Student: The target is the halobacterial output domain-containing protein from Halodesulfurarchaeum.

Target sequence: MVSVGDMQMIEPDGPYAEMMTQLVDATEDELRLVFQYDSESVDISFLREDLLSEDMVPRVDELHSRSKIIETSPTEDTESNYGELEANISVYEDTFVLQFIGQEGDGMVAVADRDGGGLVRKVF

Starting minibinder: NSERERHIRVFFKLRYKMMEALVKHIRKILEKGDFNEGTEEFLLFVRTFLPKLKENMKKYGYVGEDFEKARKELIEVLEELEKRFREAQ

Here is the predicted structure of the unmutated complex.
Amino acid sequence: MVSVGDMQMIEPDGPYAEMMTQLVDATEDELRLVFQYDSESVDISFLREDLLSEDMVPRVDELHSRSKIIETSPTEDTESNYGELEANISVYEDTFVLQFIGQEGDGMVAVADRDGGGLVRKVF
Amino acid sequence: NSERERHIRVFFKLRYKMMEALVKHIRKILEKGDFNEGTEEFLLFVRTFLPKLKENMKKYGYVGEDFEKARKELIEVLEELEKRFREAQ
């Protein structure tokens, strides 16, 4: 089981710094949750206050499990034709979930409200 | 460079928002007085957050009066919550 209790922030010098900056710019107060993961850990980088009143650890664990399923879902044939999967967006009625997939079993997941998210509104 | 400086500012902006959220949530828990298994997991999360924050403040040379006040407040309310959680066990 991956440890969710540890916090390893998305650092300014790290591989996700620009993505984090762009997300904050695009979503502002609508960002709910951001975590990053690798093969050994899941680290929460941001959690909106209203989510602190819920079971945050199981919720992050569920999203991480889903993210790993998505990461491994493409077949070899699909990857041969289109390249490796680098990102996934799941759009729900009130939220969206954005996953950036690293090359070493690492990645970053963000959840934001759909109403205030400029990024999703600009595309959908 | 200015790109790195922007990444640093965003990083600490989010950390400031996190501290405000944590303080607000801890005060709600203290007002209710109802502790559960989720309280212990929450305390572990906050106990991990604070040392990492201090390490990053040193690494990136960050200083801010309002930021330090928020950090001190978080430490204070965390210590009070830990005390009352332990007494309730």
């Amino acid at each position: 089981m991956v440890s969710v209790g540890d916090m390893q922030m998305i650092e300014p010098d790290g591989p996700y710094a620009e993505m984090m900056t762009q997300l904050v710019d695009a979503t502002e107060d609508e960002l709910r949750l951001v975590f990053q993961y690798d093969s050994e850990s899941v680290d929460i980088s941001f959690l909106r206050e209203d989510l602190l009143s819920e079971d945050m650890v199981p919720r992050v664990d569920e999203l991480h499990s889903r993210s790993k399923i998505i990461e491994t879902s493409p077949t070899e044939d699909t990857e041969s034709n289109y390249g490796e999967l680098e990102a996934n967006i799941s759009v729900y009625e009130d939220t969206f979930v954005l996953q950036f997939i690293g090359q070493e079993g690492d990645g970053m997941v963000a959840v934001a409200d759909r109403d205030g998210g400029g990024l999703v509104r600009k595309v959908f | 460079n200015s790109e790195r400086e922007r990444h640093i500012r965003v990083f600490f902006k989010l950390r400031y928002k996190m501290m405000e959220a944590l303080v607000k949530h801890i005060r709600k828990i203290l007002e209710k007085g109802d502790f559960n298994e989720g309280t212990e997991e929450f305390l572990l999360f906050v106990r991990t957050f604070l040392p990492k924050l201090k390490e990053n403040m040193k690494k990136y040379g960050y200083v801010g009066e309002d930021f330090e006040k928020a950090r001190k407040e978080l430490i204070e309310v965390l210590e009070e919550l830990e005390k009352r959680f332990r007494e309730a066990q």

Tutor: The structures and binding effects we discuss are plausible, but all are computed rather than measured.

Student: The first mutant combines K28→S and L44→E. Binder K28 forms a salt bridge with target E49, while L44 just grazes target G5. How is the thermodynamic favourability of binding affected?

Tutor: It is predicted to be about the same, so the starting design remains the parent on which we build. Neither new residue makes a steady contact, which suggests that the K28 salt bridge is dispensable.

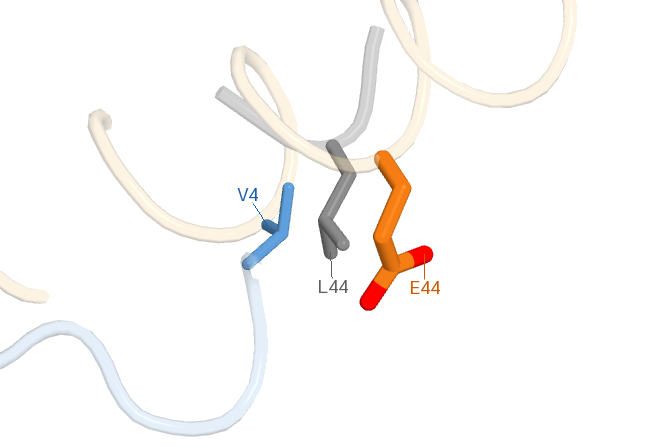
L44→E beside target V4, with the old side chain gray, the new one orange and the target's residues blue. Throughout, dashed lines are the polar contacts of just the one model drawn; some don't hold up in repeat predictions, and the text doesn't count them.

Student: Binder R15 lies against target M9 and S45 and hydrogen-bonds to the S45 backbone. Is the R15→F mutant predicted to bind more strongly?

Tutor: No, it appears to bind far more weakly, with no reliable placement on the target. Phenylalanine loses both the charge and the hydrogen bond, which probably help anchor the binder's first helix.

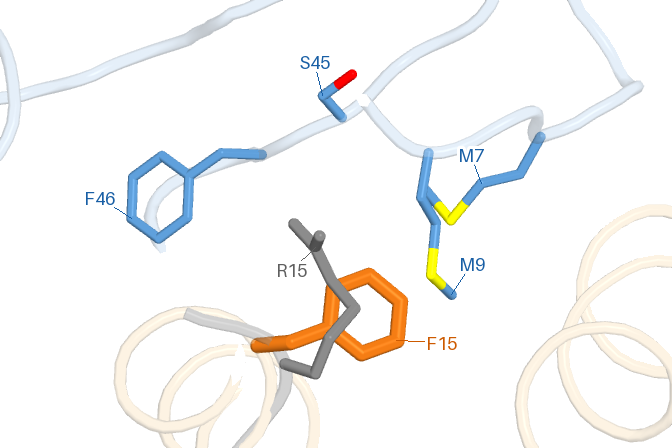
R15→F laid onto the parent's pose, with target M7, M9, S45 and F46.

Student: Binder A21 touches target E49, and Y60 hydrogen-bonds to target E11 while resting on P12 and D13. Does A21→R with Y60→N improve recognition?

Tutor: No, predicted recognition worsens. R21 still touches target E49, but N60 keeps only P12, and binder K17 loses its salt bridge to target D29. The lost polar contacts may be responsible, though neither mutation can be singled out.

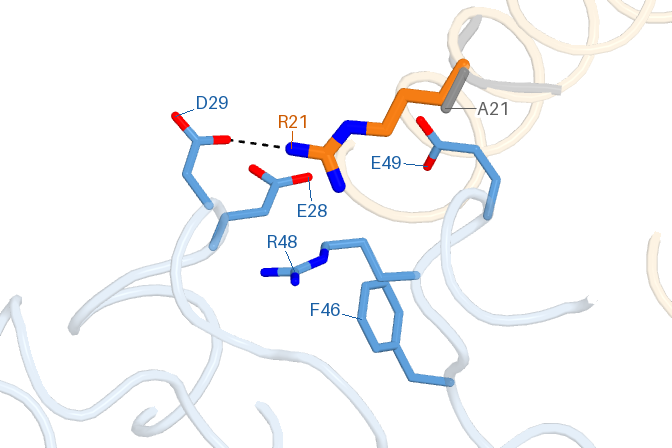
A21→R near target D29, F46 and E49, with the parent laid onto the mutant's pose.

Student: Binder F11 covers target M9, I10, E11 and P12. Is F11→Y better, worse or the same as the parent for binding?

Tutor: About the same in the predictions, so F11 stays. Tyrosine keeps target P12 and hydrogen-bonds to the I10 backbone, apparently an even trade for the packing it gives up.

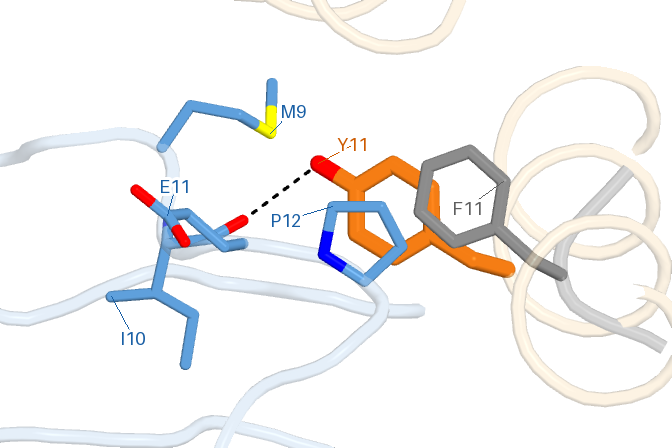
F11→Y with target M9, I10, E11 and P12.

Student: F45, on the binder's second helix, nestles against target M7, I44 and M56. What is your verdict on F45→Y: a help, a hindrance or neither?

Tutor: Neither, as modelled, and it is not kept. The ring sits against target V4, I44 and M56, and a hydrogen bond forms to the I44 backbone. That bond may only repay the cost of taking the hydroxyl out of water.

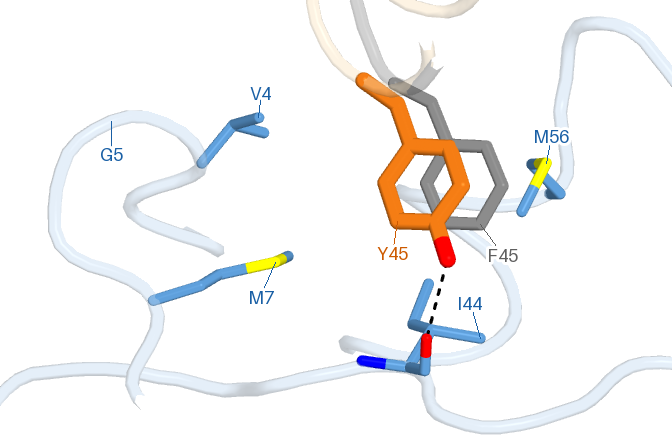
F45→Y with target V4, M7, I44 and M56.

Student: Next come H7→Y and R15→V together. H7 touches target A17, E18 and T21, with a hydrogen bond to E18, and R15 holds target M9 and S45. What happens to the favourability of binding?

Tutor: It is predicted to fall sharply, and no convincing complex emerges. The earlier R15 result makes that position a suspect, but this pair cannot apportion the blame.

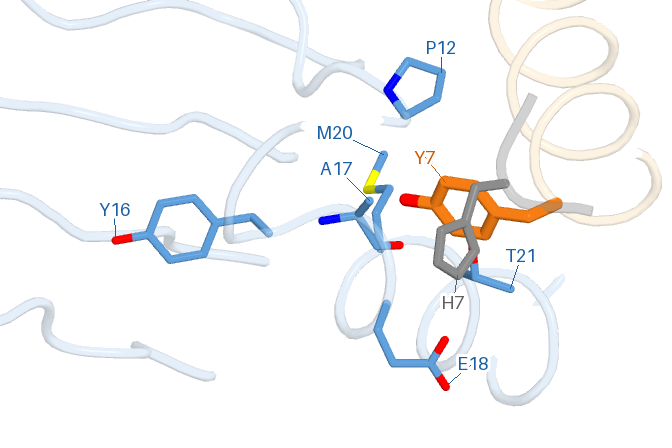
H7→Y laid onto the parent's pose, near target A17, E18 and T21.

Student: Binder A21 touches target E49, while K32 has no steady partner. Is the mutant with A21→G and K32→R predicted to bind more strongly?

Tutor: Yes, it appears to, and it becomes the parent. G21 only brushes target E49 and L52, but R32 forms a salt bridge with target E54. Binder I29 and N36 now touch that glutamate too, and binder T39 hydrogen-bonds to it. This cluster plausibly explains the gain, although neither mutation is tested alone.

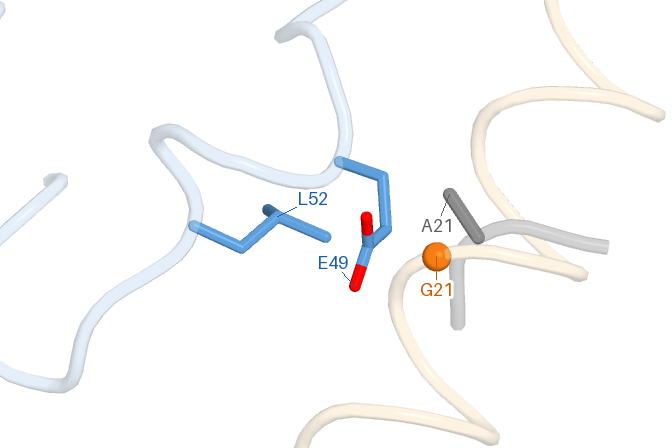
A21→G with target E49 and L52.

Student: Binder V10 rests on target T21 and V24. Does V10→I confer improved recognition?

Tutor: No, predicted recognition is essentially unaffected, so V10 stays. Isoleucine meets the same two residues, and its extra carbon seems to add little.

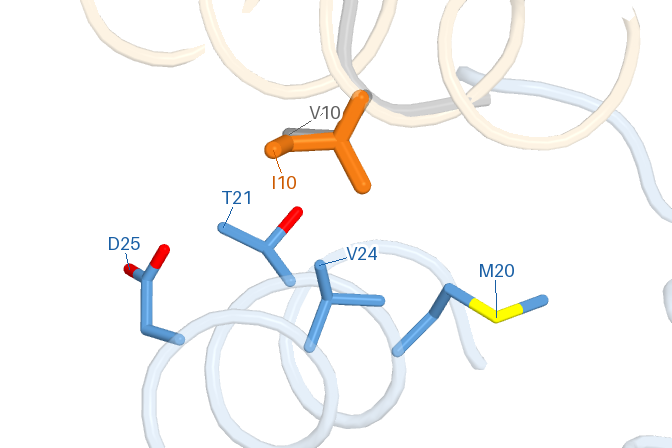
V10→I with target M20, T21, V24 and D25.

Student: Binder L14 sits in a hydrophobic patch of target M20, V24 and F46. Is L14→A better, worse or the same?

Tutor: Much the same, by prediction, and the parent keeps L14. Alanine scarcely reaches target M20, S45 and F46, so filling this patch completely seems unnecessary.

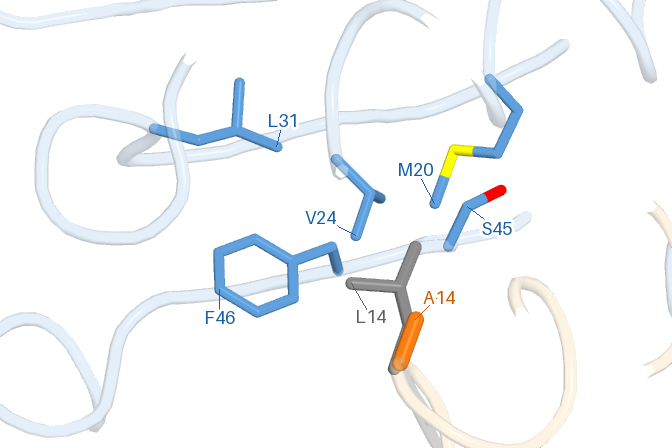
L14→A with target M20, V24, S45 and F46.

Student: And your verdict on L14→D, in that same patch: help, hindrance or neither?

Tutor: A severe hindrance in the predictions, leaving no dependable binding arrangement. Burying a charged carboxylate among hydrophobic side chains probably costs much more than leaving a gap.

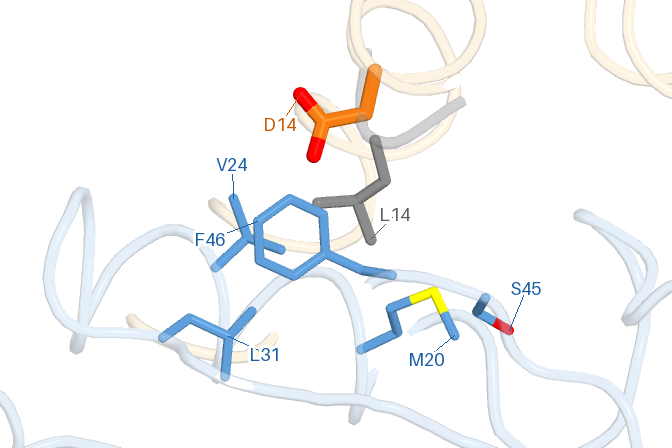
L14→D laid onto the parent's pose, near target M20, V24 and F46.

Student: How does L14→W, replacing the same leucine, affect the favourability of binding?

Tutor: Computed favourability goes down steeply, and the binder's placement becomes uncertain. Tryptophan is hydrophobic but probably too bulky. Together, these mutants suggest a site for nonpolar side chains of modest size.

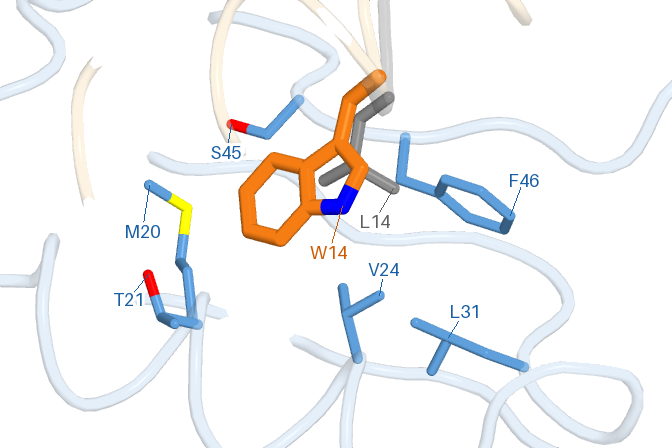
L14→W with target M20, T21, V24 and F46.

Student: Binder H25 lies against target L52 and S53. Is the H25→F mutant expected to bind more strongly?

Tutor: No, it appears to bind far more weakly, with no trustworthy complex to inspect. A larger, wholly nonpolar ring may fit poorly against this target loop.

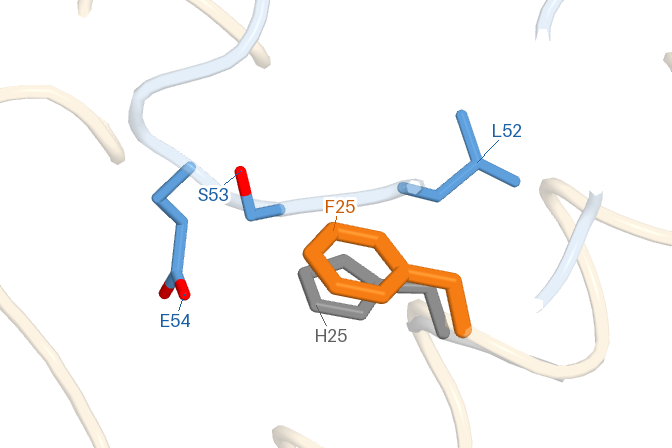
H25→F laid onto the parent's pose, with target L52, S53 and E54.

Student: In the current parent, F45 touches target V4, M7, I44, M56 and V57. Does F45→E improve recognition?

Tutor: No, predicted recognition worsens greatly, and no clear binding mode remains. All those partners are hydrophobic, so glutamate likely sacrifices the ring's packing while burying a charge.

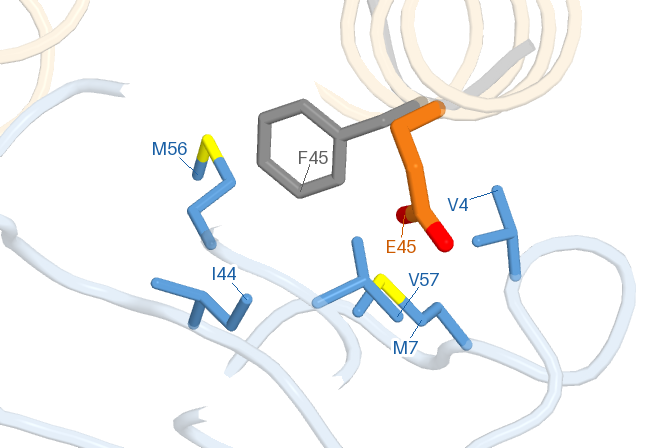
F45→E laid onto the parent's pose, with target V4, M7, I44, M56 and V57.

Student: Binder E41 touches target V57, at the edge of that patch. Is E41→I with F45→L better, worse or the same?

Tutor: Far worse, as computed, with no credible docking. Leucine may fail to fill the space that phenylalanine or tyrosine covers, but E41→I could also be at fault.

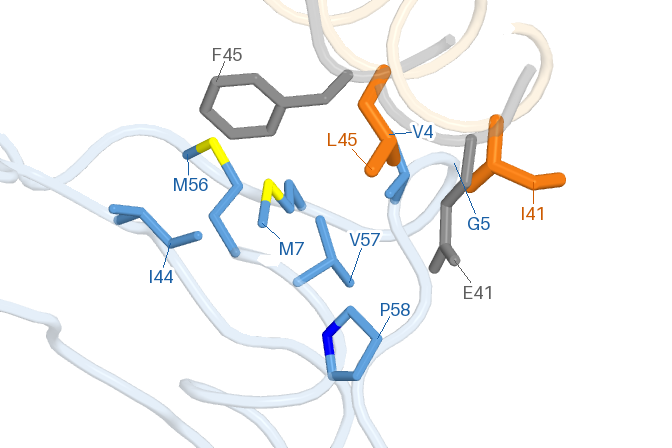
F45→L and E41→I laid onto the parent's pose, near target V4, I44, M56 and V57.

Student: Binder K17 makes a salt bridge with target D29 and leans on F46. Would K17→F help, hinder or do neither?

Tutor: It is predicted to hinder greatly, leaving the complex ill-defined. Lysine offers a carbon chain to the target's ring and a charge to its aspartate. Phenylalanine lacks that charge and may also crowd the site.

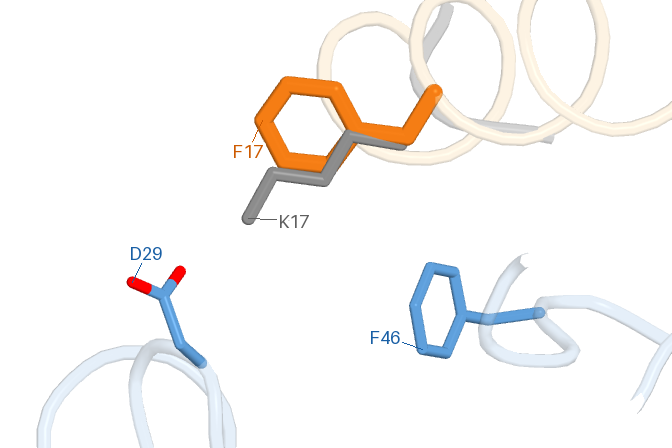
K17→F laid onto the parent's pose, with target D29 and F46.

Student: Binder I29 rests against target E54. How is the favourability of binding affected by I29→V?

Tutor: It is essentially unaffected in the predictions, so I29 stays. The shorter valine hardly reaches target E54, suggesting that this particular contact contributes little.

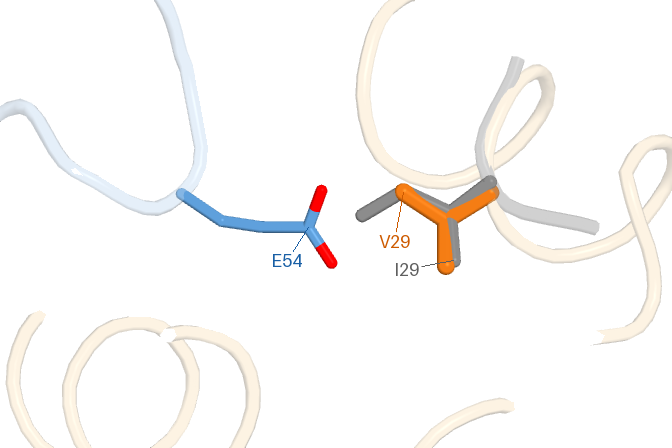
I29→V with target E54.

Student: Binder R15 now has a salt bridge to target D43, besides its contacts with M9 and S45. Is R15→V alone predicted to bind more strongly?

Tutor: No, it appears to bind far more weakly, and finds no well-defined position. So replacing R15 with valine is damaging even without H7→Y. Like phenylalanine, valine cannot supply arginine's polar bonds, which is the likely problem.

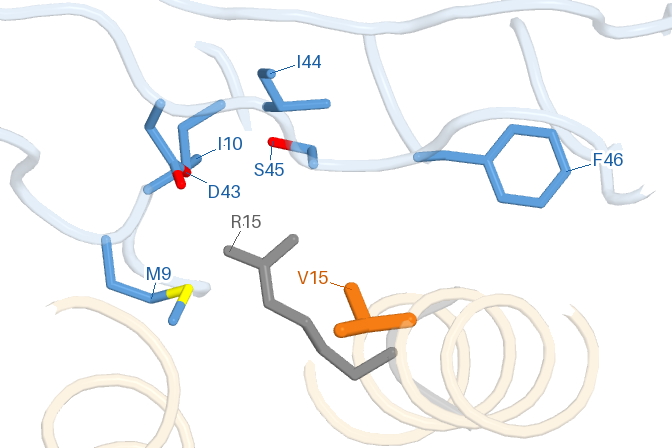
R15→V laid onto the parent's pose, near target M9, D43 and S45.

Student: Back to binder H25, against target L52 and S53. Does H25→K confer improved recognition?

Tutor: Yes, predicted recognition improves, and this mutant becomes the parent. Lysine touches the same two residues, so the contacts do not explain the gain. A flexible, positive side chain may suit a region containing target E49 and E54 better than histidine or phenylalanine does.

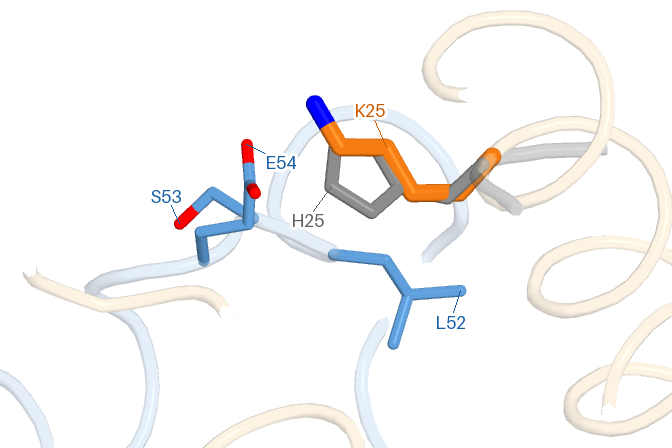
H25→K with target L52, S53 and E54.

Student: Binder F49 has no steady target contact in this parent. Is F49→Y better, worse or the same?

Tutor: Better, by prediction, and it is kept. Y49 settles against target M9, as does binder F11. Binder K52 hydrogen-bonds to the backbone of target M7, and R15 regains its salt bridge to target D43, though a few first-helix contacts are lost. The added hydroxyl may favor a closer fit around target M9.

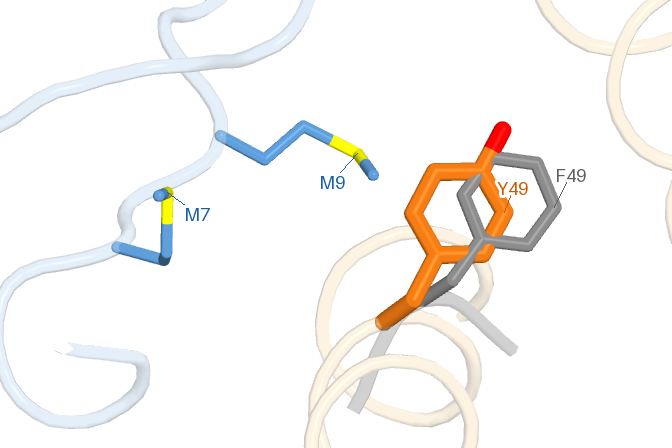
F49→Y with target M7 and M9.

Student: Which design comes out best overall?

Tutor: The one carrying A21→G, H25→K, K32→R and F49→Y. It is predicted to bind far better than the starting design, and its interface is modelled with confidence.

Final sequence: NSERERHIRVFFKLRYKMMEGLVKKIRKILERGDFNEGTEEFLLFVRTYLPKLKENMKKYGYVGEDFEKARKELIEVLEELEKRFREAQ

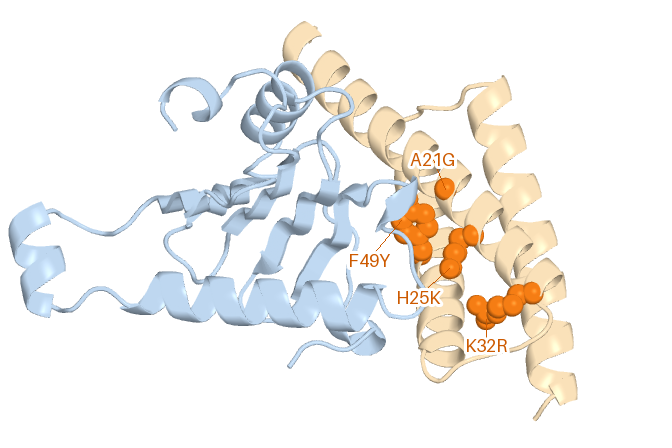
The whole final complex, with the target pale blue, the binder pale orange and the side chains that differ from the start as orange spheres.

Student: What does this target want from a binder, then?

Tutor: The predictions favor positive side chains facing its acidic surface: binder R15 for target D43 and the S45 backbone, and binder K17 for target D29. They also favor lysine at binder position 25, beside target S53, and R32 reaching target E54, though R32 is only tested alongside G21.

For packing, they favor phenylalanine or tyrosine at binder position 45, over target V4, I44 and M56, and tyrosine at 49, against target M9. Either ring serves at binder position 11, by target P12, and either leucine or alanine at 14, facing target M20 and F46. Binder Y60, bonded to target E11, is probably worth keeping too.

They disfavor a negative charge at binder positions 14 or 45, tryptophan's bulk at 14, phenylalanine at 17 or 25, and hydrophobic replacements for R15.